The target is an Mth938-like domain-containing protein from Spirochaetota.

Target sequence: MAKIDDISFAKLVSGGKVCRTTCLVFRDKIDSRWWRKTGTVYSPDDFKEVISTNPETVILGIGLLNKLTVAPETLTLFEREGIKCEVMDSQPAVDRFNALYDSGKSVVGAFHLM

Starting minibinder: QIELDEDMSPKEVVRKLIEFARDAMKKRGLYDEEAIEVLEIVAYQIVNDEIDLEDEEDEEFFIRHVARDYGELADIFIEVLREAFEFLRRRRRQ

Structure prediction before any mutation:
Amino acid sequence: MAKIDDISFAKLVSGGKVCRTTCLVFRDKIDSRWWRKTGTVYSPDDFKEVISTNPETVILGIGLLNKLTVAPETLTLFEREGIKCEVMDSQPAVDRFNALYDSGKSVVGAFHLM
Amino acid sequence: QIELDEDMSPKEVVRKLIEFARDAMKKRGLYDEEAIEVLEIVAYQIVNDEIDLEDEEDEEFFIRHVARDYGELADIFIEVLREAFEFLRRRRRQ
Repeated sequence: MAKIDDISFAKLVSGGKVCRTTCLVFRDKIDSRWWRKTGTVYSPDDFKEVISTNPETVILGIGLLNKLTVAPETLTLFEREGIKCEVMDSQPAVDRFNALYDSGKSVVGAFHLM
Repeated sequence: QIELDEDMSPKEVVRKLIEFARDAMKKRGLYDEEAIEVLEIVAYQIVNDEIDLEDEEDEEFFIRHVARDYGELADIFIEVLREAFEFLRRRRRQ
């Protein structure tokens, strides 16, 4: 997979694939049909696949306009798994993801696009 | 419930869809201007053919995932966004 080429309202582009809803971007794939437990919160159960890939860093993009919250339990989960978790708005999250990607670092991003 | 004329401009269509949504939210005591702003943006993108989806299954997936972000307002989002896609399909057949 290529790094993220574009993000705007209801749109994320990577490797020629377009995501229209909240998605997961791995170094080698995108999950454009990622289903979350609730629509308004990043919850621990949402990240089972991310945990299974054991990345060094996970970036949580919380939105552009109508933002999500991150459950404290989600932060605790990543800490227990030894995964660095960075939370920010989705535009700077793309920039951060691409920086880590370009550096060859192990990274996964979650991006809310609303 | 939402009456759209195929001769309407995208701007007129969206205005009608948003009038419906505002009224529905107010009747429930759940008026949310931020939700309206998002709904308007998405409806405009749909009516202007800016959402590049290949088939109706992808449209339903998109609608459901956008709508679920809005909890108790989800059914309003579903109805509006379905009407926006339906309007686009009708106009394409002209």

All structures and binding effects described here come from computation rather than measurement.

## Step 1: L53Q/F62I/R68F

The L53Q/F62I/R68F variant shows reduced predicted binding. In the starting binder, loop residue Leu53 grazes target Arg20, and Phe62 in helix 3 rests against it. Binder Arg68, also in helix 3, lies on target Trp35 and hydrogen-bonds to the backbone of Arg36 and Lys37, which a phenylalanine side chain cannot do. The variant cannot be placed reliably, so its contacts are unknown, and no single swap can be blamed.

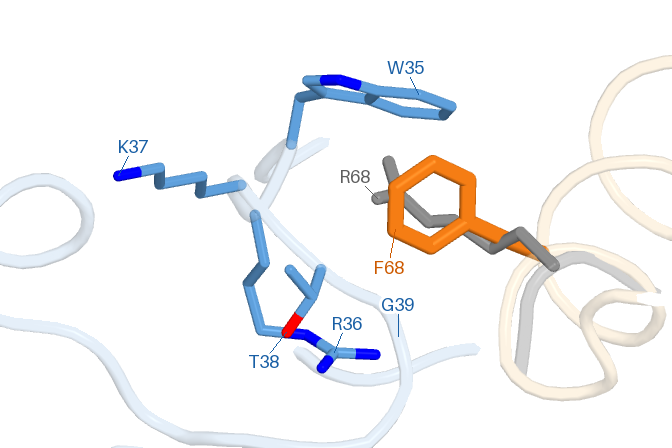
R68F, overlaid on the earlier pose near target Trp35, Arg36 and Lys37, with the old side chain gray, the new one orange and target residues blue. Only one of the repeated predictions is pictured each time, with dashes for its possible hydrogen bonds; a bond that most other predictions lack is treated as absent in the text.

## Step 2: F62H

When F62H is introduced alone, the modelled complex is weaker, and its arrangement is again uncertain. Histidine is smaller and more polar than phenylalanine, so it may be a poorer cover for the hydrocarbon stem of target Arg20.

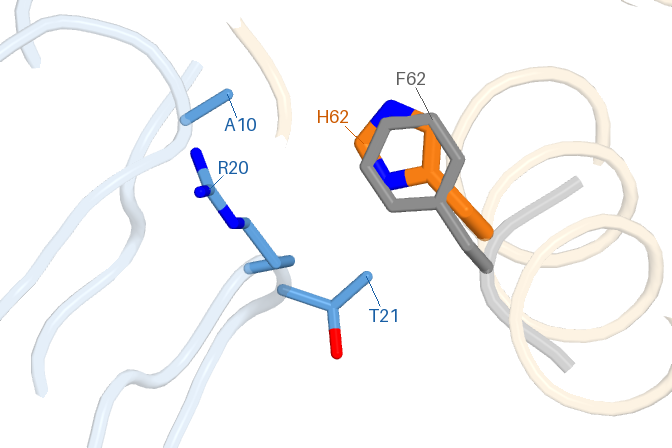
F62H beside target Ala10, Arg20 and Thr21.

## Step 3: R68H

Introduce R68H and the result is a large improvement in predicted binding. Binder His68 keeps the arginine's contacts with target Trp35, Arg36 and Lys37, and adds both packing and a backbone hydrogen bond at Gly39. A compact ring that can hydrogen-bond probably fits this loop better than a long, positive side chain. Binder Phe61, Phe62 and His65 also reach target Trp35, Met114 and Thr22, respectively, while binder Val66 leaves Met114. R68H is carried forward.

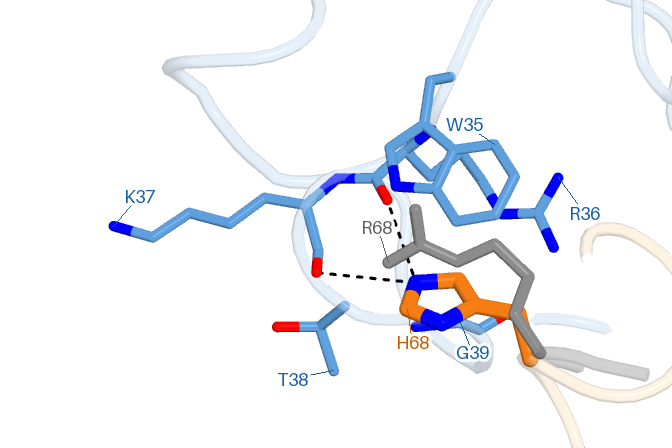
R68H with target Trp35 through Gly39.

## Step 4: V38S

The V38S variant shows improved predicted binding. In binder helix 2, Val38 touches target Phe9 and Leu65, whereas serine keeps only Phe9. Binder Val66, Asp69 and Tyr70 gain contacts with target Met114, His112 and Asn66, respectively, as binder Val42, Phe61 and Phe62 lose some packing. The smaller side chain may let the helices settle differently. V38S is kept.

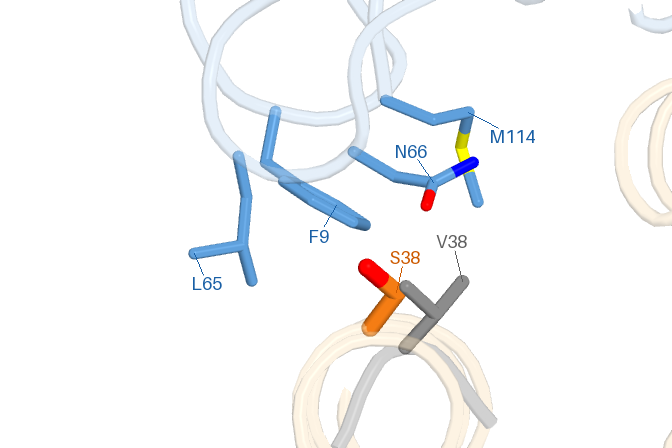
V38S among target Phe9, Leu65, Asn66 and Met114.

## Step 5: K26R

With K26R introduced, the modelled complex is about as tight as before. Neither residue at this position in binder helix 1 makes lasting contact with the target, and the charge is conserved. The best design so far retains Lys26.

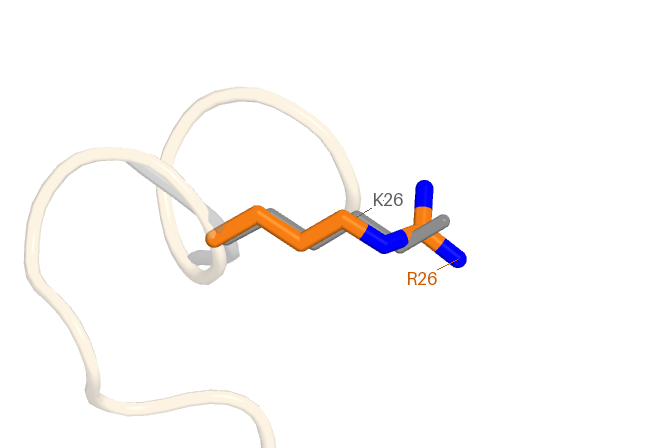
K26R, with no target residue near enough to draw.

## Step 6: E34T/S38V/V42A

Introducing E34T/S38V/V42A brings a decline in predicted binding. In binder helix 2, Thr34 rests on target Asn66, which glutamate only brushed. Val38 adds target Leu65 and Met114 to the serine's Phe9 contact, and position 42 shifts from Met114 to Phe9. Binder Gln45 loses its hydrogen bond to the target Phe9 backbone. The decline agrees with the preference for serine in step 4, although the other swaps may contribute. None is kept.

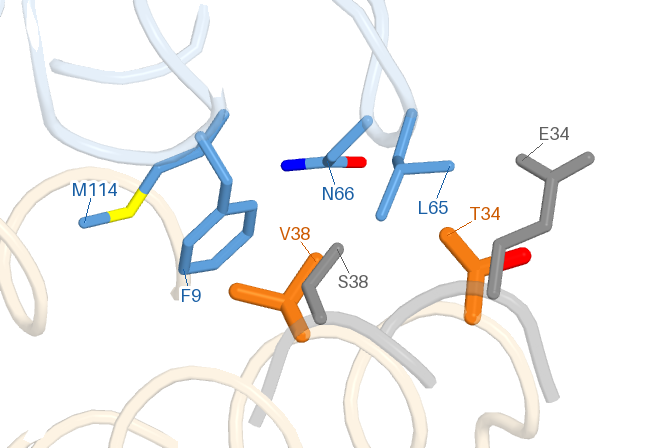
S38V and E34T near target Phe9, Leu65, Asn66 and Met114.

## Step 7: F61L

The F61L variant shows essentially unchanged predicted binding. Leucine in binder helix 3 lies against target Arg33 as phenylalanine does, suggesting that an aromatic ring is not required there. Binder Asp69 gains a hydrogen bond to target His112, while binder His65 loses contact with target Thr22 and Trp34. Phe61 stays.

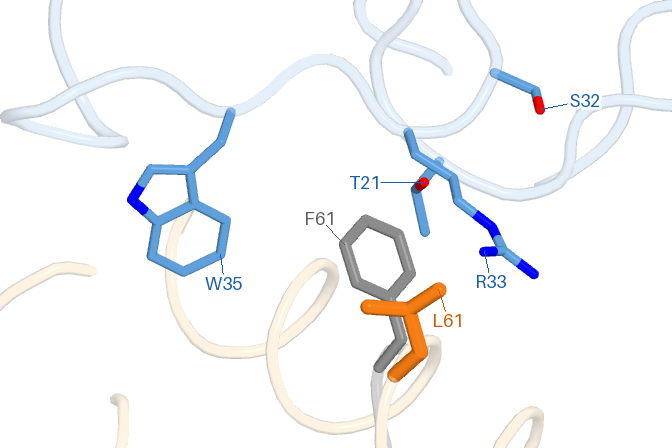
F61L beside target Thr21, Ser32, Arg33 and Trp35.

## Step 8: H68R

When H68R is introduced, the modelled complex is much weaker. The restored arginine still reaches target Trp35, Thr38 and the backbone of Arg36 and Lys37, but loses both interactions with Gly39. Binder Val42 and His65 also lose contacts. This mirrors step 3 and supports the inference that histidine's fit at target Gly39 matters. His68 stays.

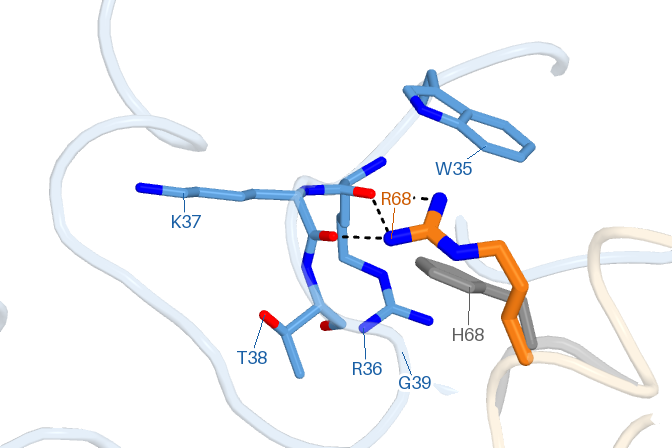
H68R with target Trp35 through Gly39.

## Step 9: V42A/H65K/Y70Q

Introduce V42A/H65K/Y70Q and there is no clear shift in predicted binding. Binder Ala42 gives up target Met114 and only grazes Phe9. In binder helix 3, Lys65 keeps the histidine's packing on target Thr21 and Trp35, loses Thr22 and the Trp34 backbone hydrogen bond, and brings a positive charge near Arg36. Binder Gln70 replaces the tyrosine's packing on target Asn66 and Met114 with a hydrogen bond to Asn66. Gains and losses may cancel, and the swaps are not adopted.

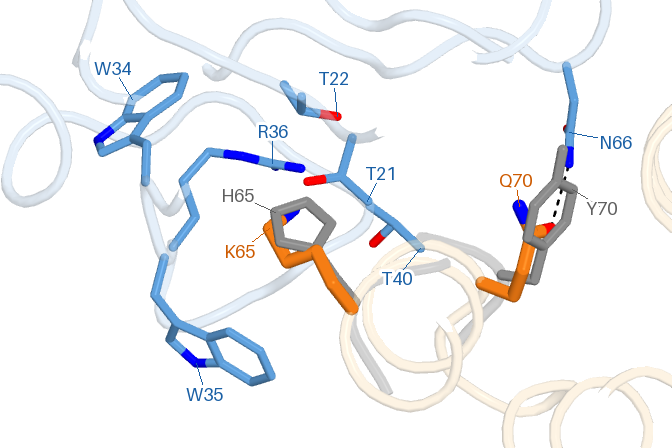
H65K and Y70Q near target Thr21, Trp35, Arg36 and Asn66.

## Step 10: V42E/L53I/F62Y

The V42E/L53I/F62Y variant shows greatly reduced predicted binding. Binder Glu42 touches target Phe9 as well as Met114, placing a charge against nonpolar side chains where valine sat. Binder Ile53 loses the leucine's faint contact with target Arg20, while Tyr62 lies on target Arg20 and Thr21 just as phenylalanine does. Shielding the glutamate from water is a plausible cost, but the swaps are not tested separately. All are dropped.

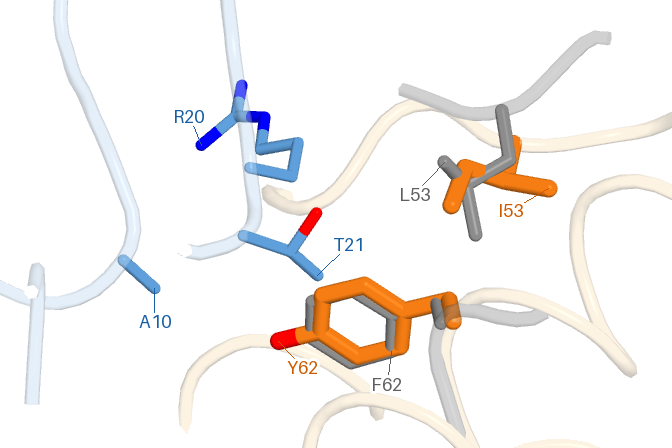
F62Y and L53I beside target Ala10, Arg20 and Thr21.

## Step 11: E37D/H65K/Y70N

When E37D/H65K/Y70N is introduced, the modelled complex is tighter. Asp37 in binder helix 2 settles against target Leu65, which glutamate only skimmed. Binder Lys65 behaves as in step 9, and Asn70 trades the tyrosine's packing for a hydrogen bond to target Asn66. Binder Ser38 now also hydrogen-bonds to Asn66, and Phe61 regains target Trp35. Short polar partners may suit the Asn66 amide, and unlike step 9 this variant retains Val42, but no one swap can take the credit. All three are carried forward.

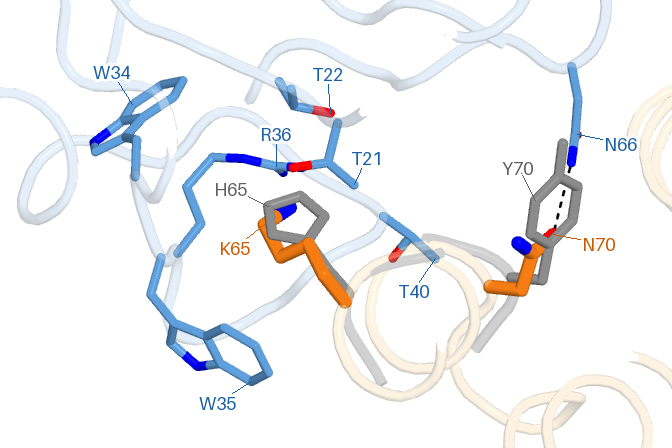
H65K and Y70N near target Thr21, Trp35, Arg36 and Asn66.

## Step 12: L4V

Introducing L4V gives no appreciable shift in predicted binding. Both side chains are nonpolar, and neither engages the target consistently from this loop near the binder's N terminus. Leu4 stays.

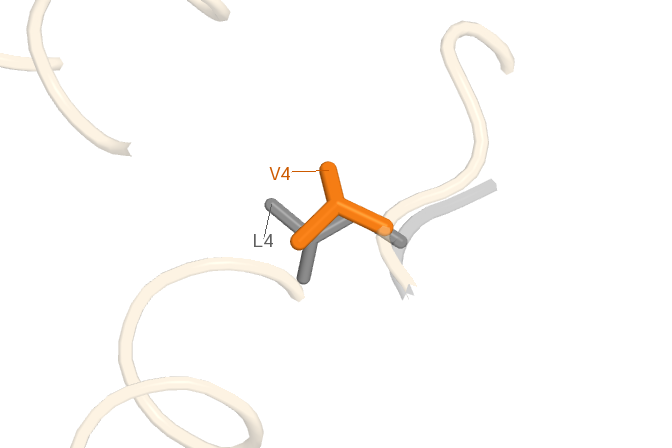
L4V, with no target residue close enough to show.

## Step 13: E34A/F61M/D69M

The E34A/F61M/D69M variant shows greatly reduced predicted binding. Binder position 34 remains marginal to the interface, and Met61 keeps target Arg33 but loses Trp35. In binder helix 3, Asp69 forms a salt bridge with target Arg36, hydrogen-bonds to Thr22 and touches His112. Methionine keeps only the last of these. Losing the charge pair is a likely contributor, and new hydrogen bonds from binder Lys65 do not rescue the variant, which is set aside.

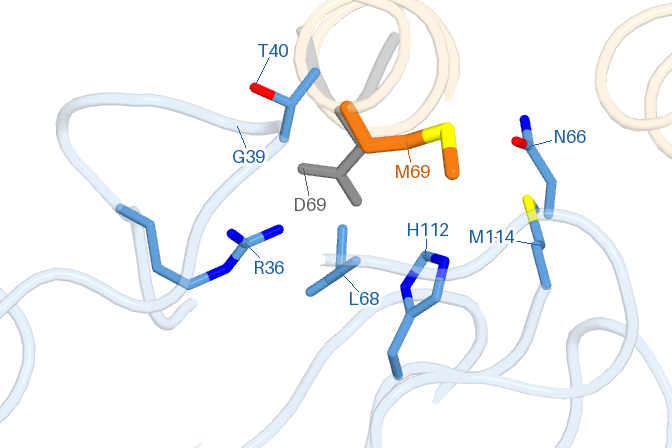
D69M near target Arg36, Gly39, His112 and Met114.

## Step 14: A35N/E50D/D69S

With A35N/E50D/D69S introduced, the modelled complex is weaker. Binder Asn35 in helix 2 hydrogen-bonds to target Asn66, and loop residue Asp50 makes a backbone hydrogen bond to target Arg20, both replacing faint contacts. However, binder Ser38 loses its bond to Asn66. Binder Ser69 offers target Arg36 only a neutral hydrogen bond and misses Thr22 and His112. The missing salt bridge may again be involved, and none of the swaps is kept.

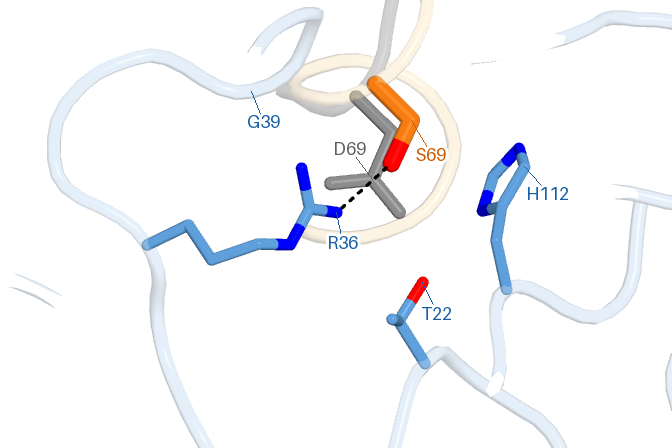
D69S with target Thr22, Arg36, Gly39 and His112.

## Step 15: K65I

Introduce K65I and predicted binding declines. Isoleucine keeps the lysine's contacts with target Thr21 and Trp35 and removes the like charge near Arg36, but binder Phe61 loses target Trp35. A branched side chain may fit this space less well, though the contacts do not fully explain the result. Lys65 stays.

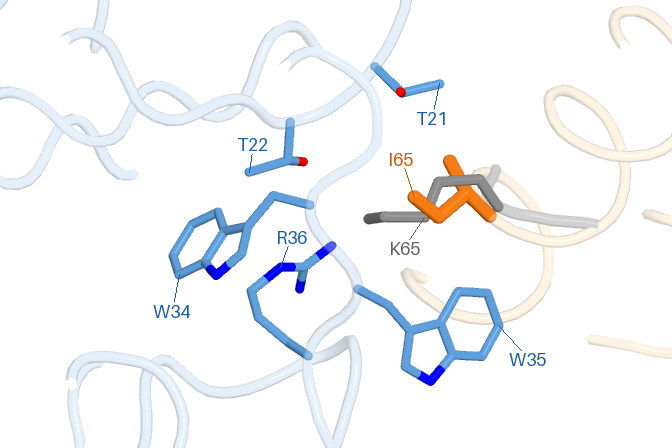
K65I beside target Thr21, Thr22, Trp34, Trp35 and Arg36.

## Step 16: D58E

The D58E variant shows about the same predicted binding. Either acid in binder helix 3 forms a salt bridge with target Arg33, whose flexible side chain presumably accommodates the extra length. Binder Phe62 gains contact with target Met114 without evident benefit. Asp58 stays.

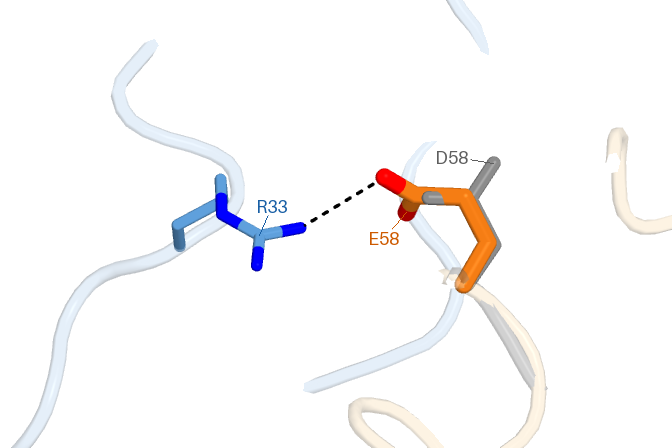
D58E beside target Arg33.

## Step 17: D58E/K65R/D69N

When D58E/K65R/D69N is introduced, the modelled complex is weaker. Binder Glu58 keeps the salt bridge to target Arg33, and Arg65 adds hydrogen bonds to the backbone of target Thr22 and Trp34, while binder Phe61 loses target Trp35. Binder Asn69 retains all of the aspartate's partners, but its link to target Arg36 becomes a neutral hydrogen bond. Since D58E alone makes little difference, the cost probably lies at position 65, position 69 or both. The swaps are dropped.

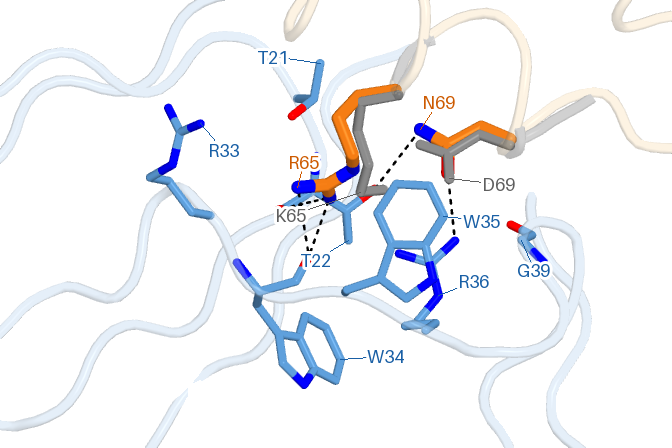
K65R and D69N near target Thr21, Thr22, Trp34, Trp35 and Arg36.

## Step 18: N70R

Introducing N70R produces a decline in predicted binding. Binder Arg70 keeps the asparagine's hydrogen bond to target Asn66 and adds packing against it, so the contacts do not account for the loss. A long, positive side chain may be unwelcome on a target surface already rich in arginine and lysine. Asn70 stays.

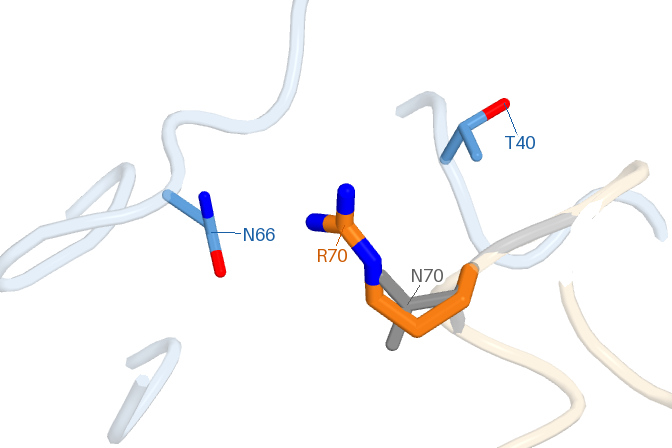
N70R beside target Thr40 and Asn66.

## The final design and what the target favors

The best design overall is that of step 11, carrying E37D/V38S/H65K/R68H/Y70N. Its interface is modelled with confidence, and its predicted binding is far better than that of the starting binder.

Final sequence: QIELDEDMSPKEVVRKLIEFARDAMKKRGLYDEEAIDSLEIVAYQIVNDEIDLEDEEDEEFFIRKVAHDNGELADIFIEVLREAFEFLRRRRRQ

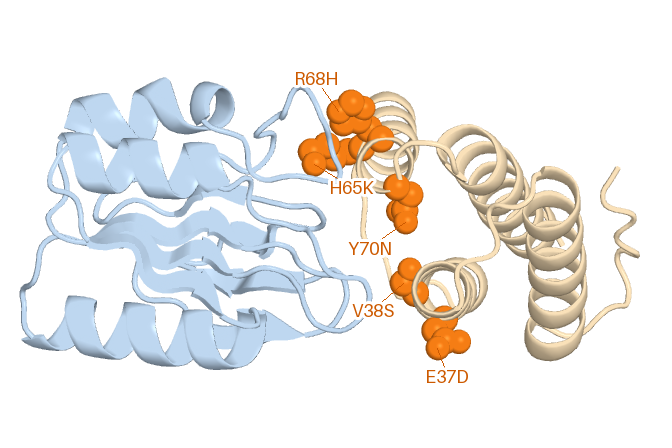
The final complex, with the target pale blue, the binder pale orange and the side chains that differ from the start as orange spheres.

The predictions favor a binder whose helix 3 follows the target's basic loops. The clearest preference is for histidine over arginine at binder position 68, where it rests on target Trp35 and hydrogen-bonds to the backbone of Arg36, Lys37 and Gly39. Binder Asp69 pairs with target Arg36, and every variant lacking it fares worse, though always alongside other swaps. Either acid serves at binder position 58, opposite target Arg33. Phenylalanine is favored over histidine at binder position 62, against target Arg20, while position 61 accepts phenylalanine or leucine against target Arg33. At binder position 65, lysine is preferred to isoleucine despite the nearby positive charge.

Around target Asn66, the predictions favor small polar partners, namely binder Ser38 and Asn70, the latter gained together with Asp37 and Lys65. Binder Ile41 covers target Phe9, and Val42 and Val66 cover target Met114, so nonpolar side chains appear suitable there. The changes to avoid are arginine at binder position 68 or 70 and, less certainly, a charge at 42 or a neutral residue at 69. Added contacts alone are an unreliable guide, since several variants gain them and are still predicted to bind more weakly.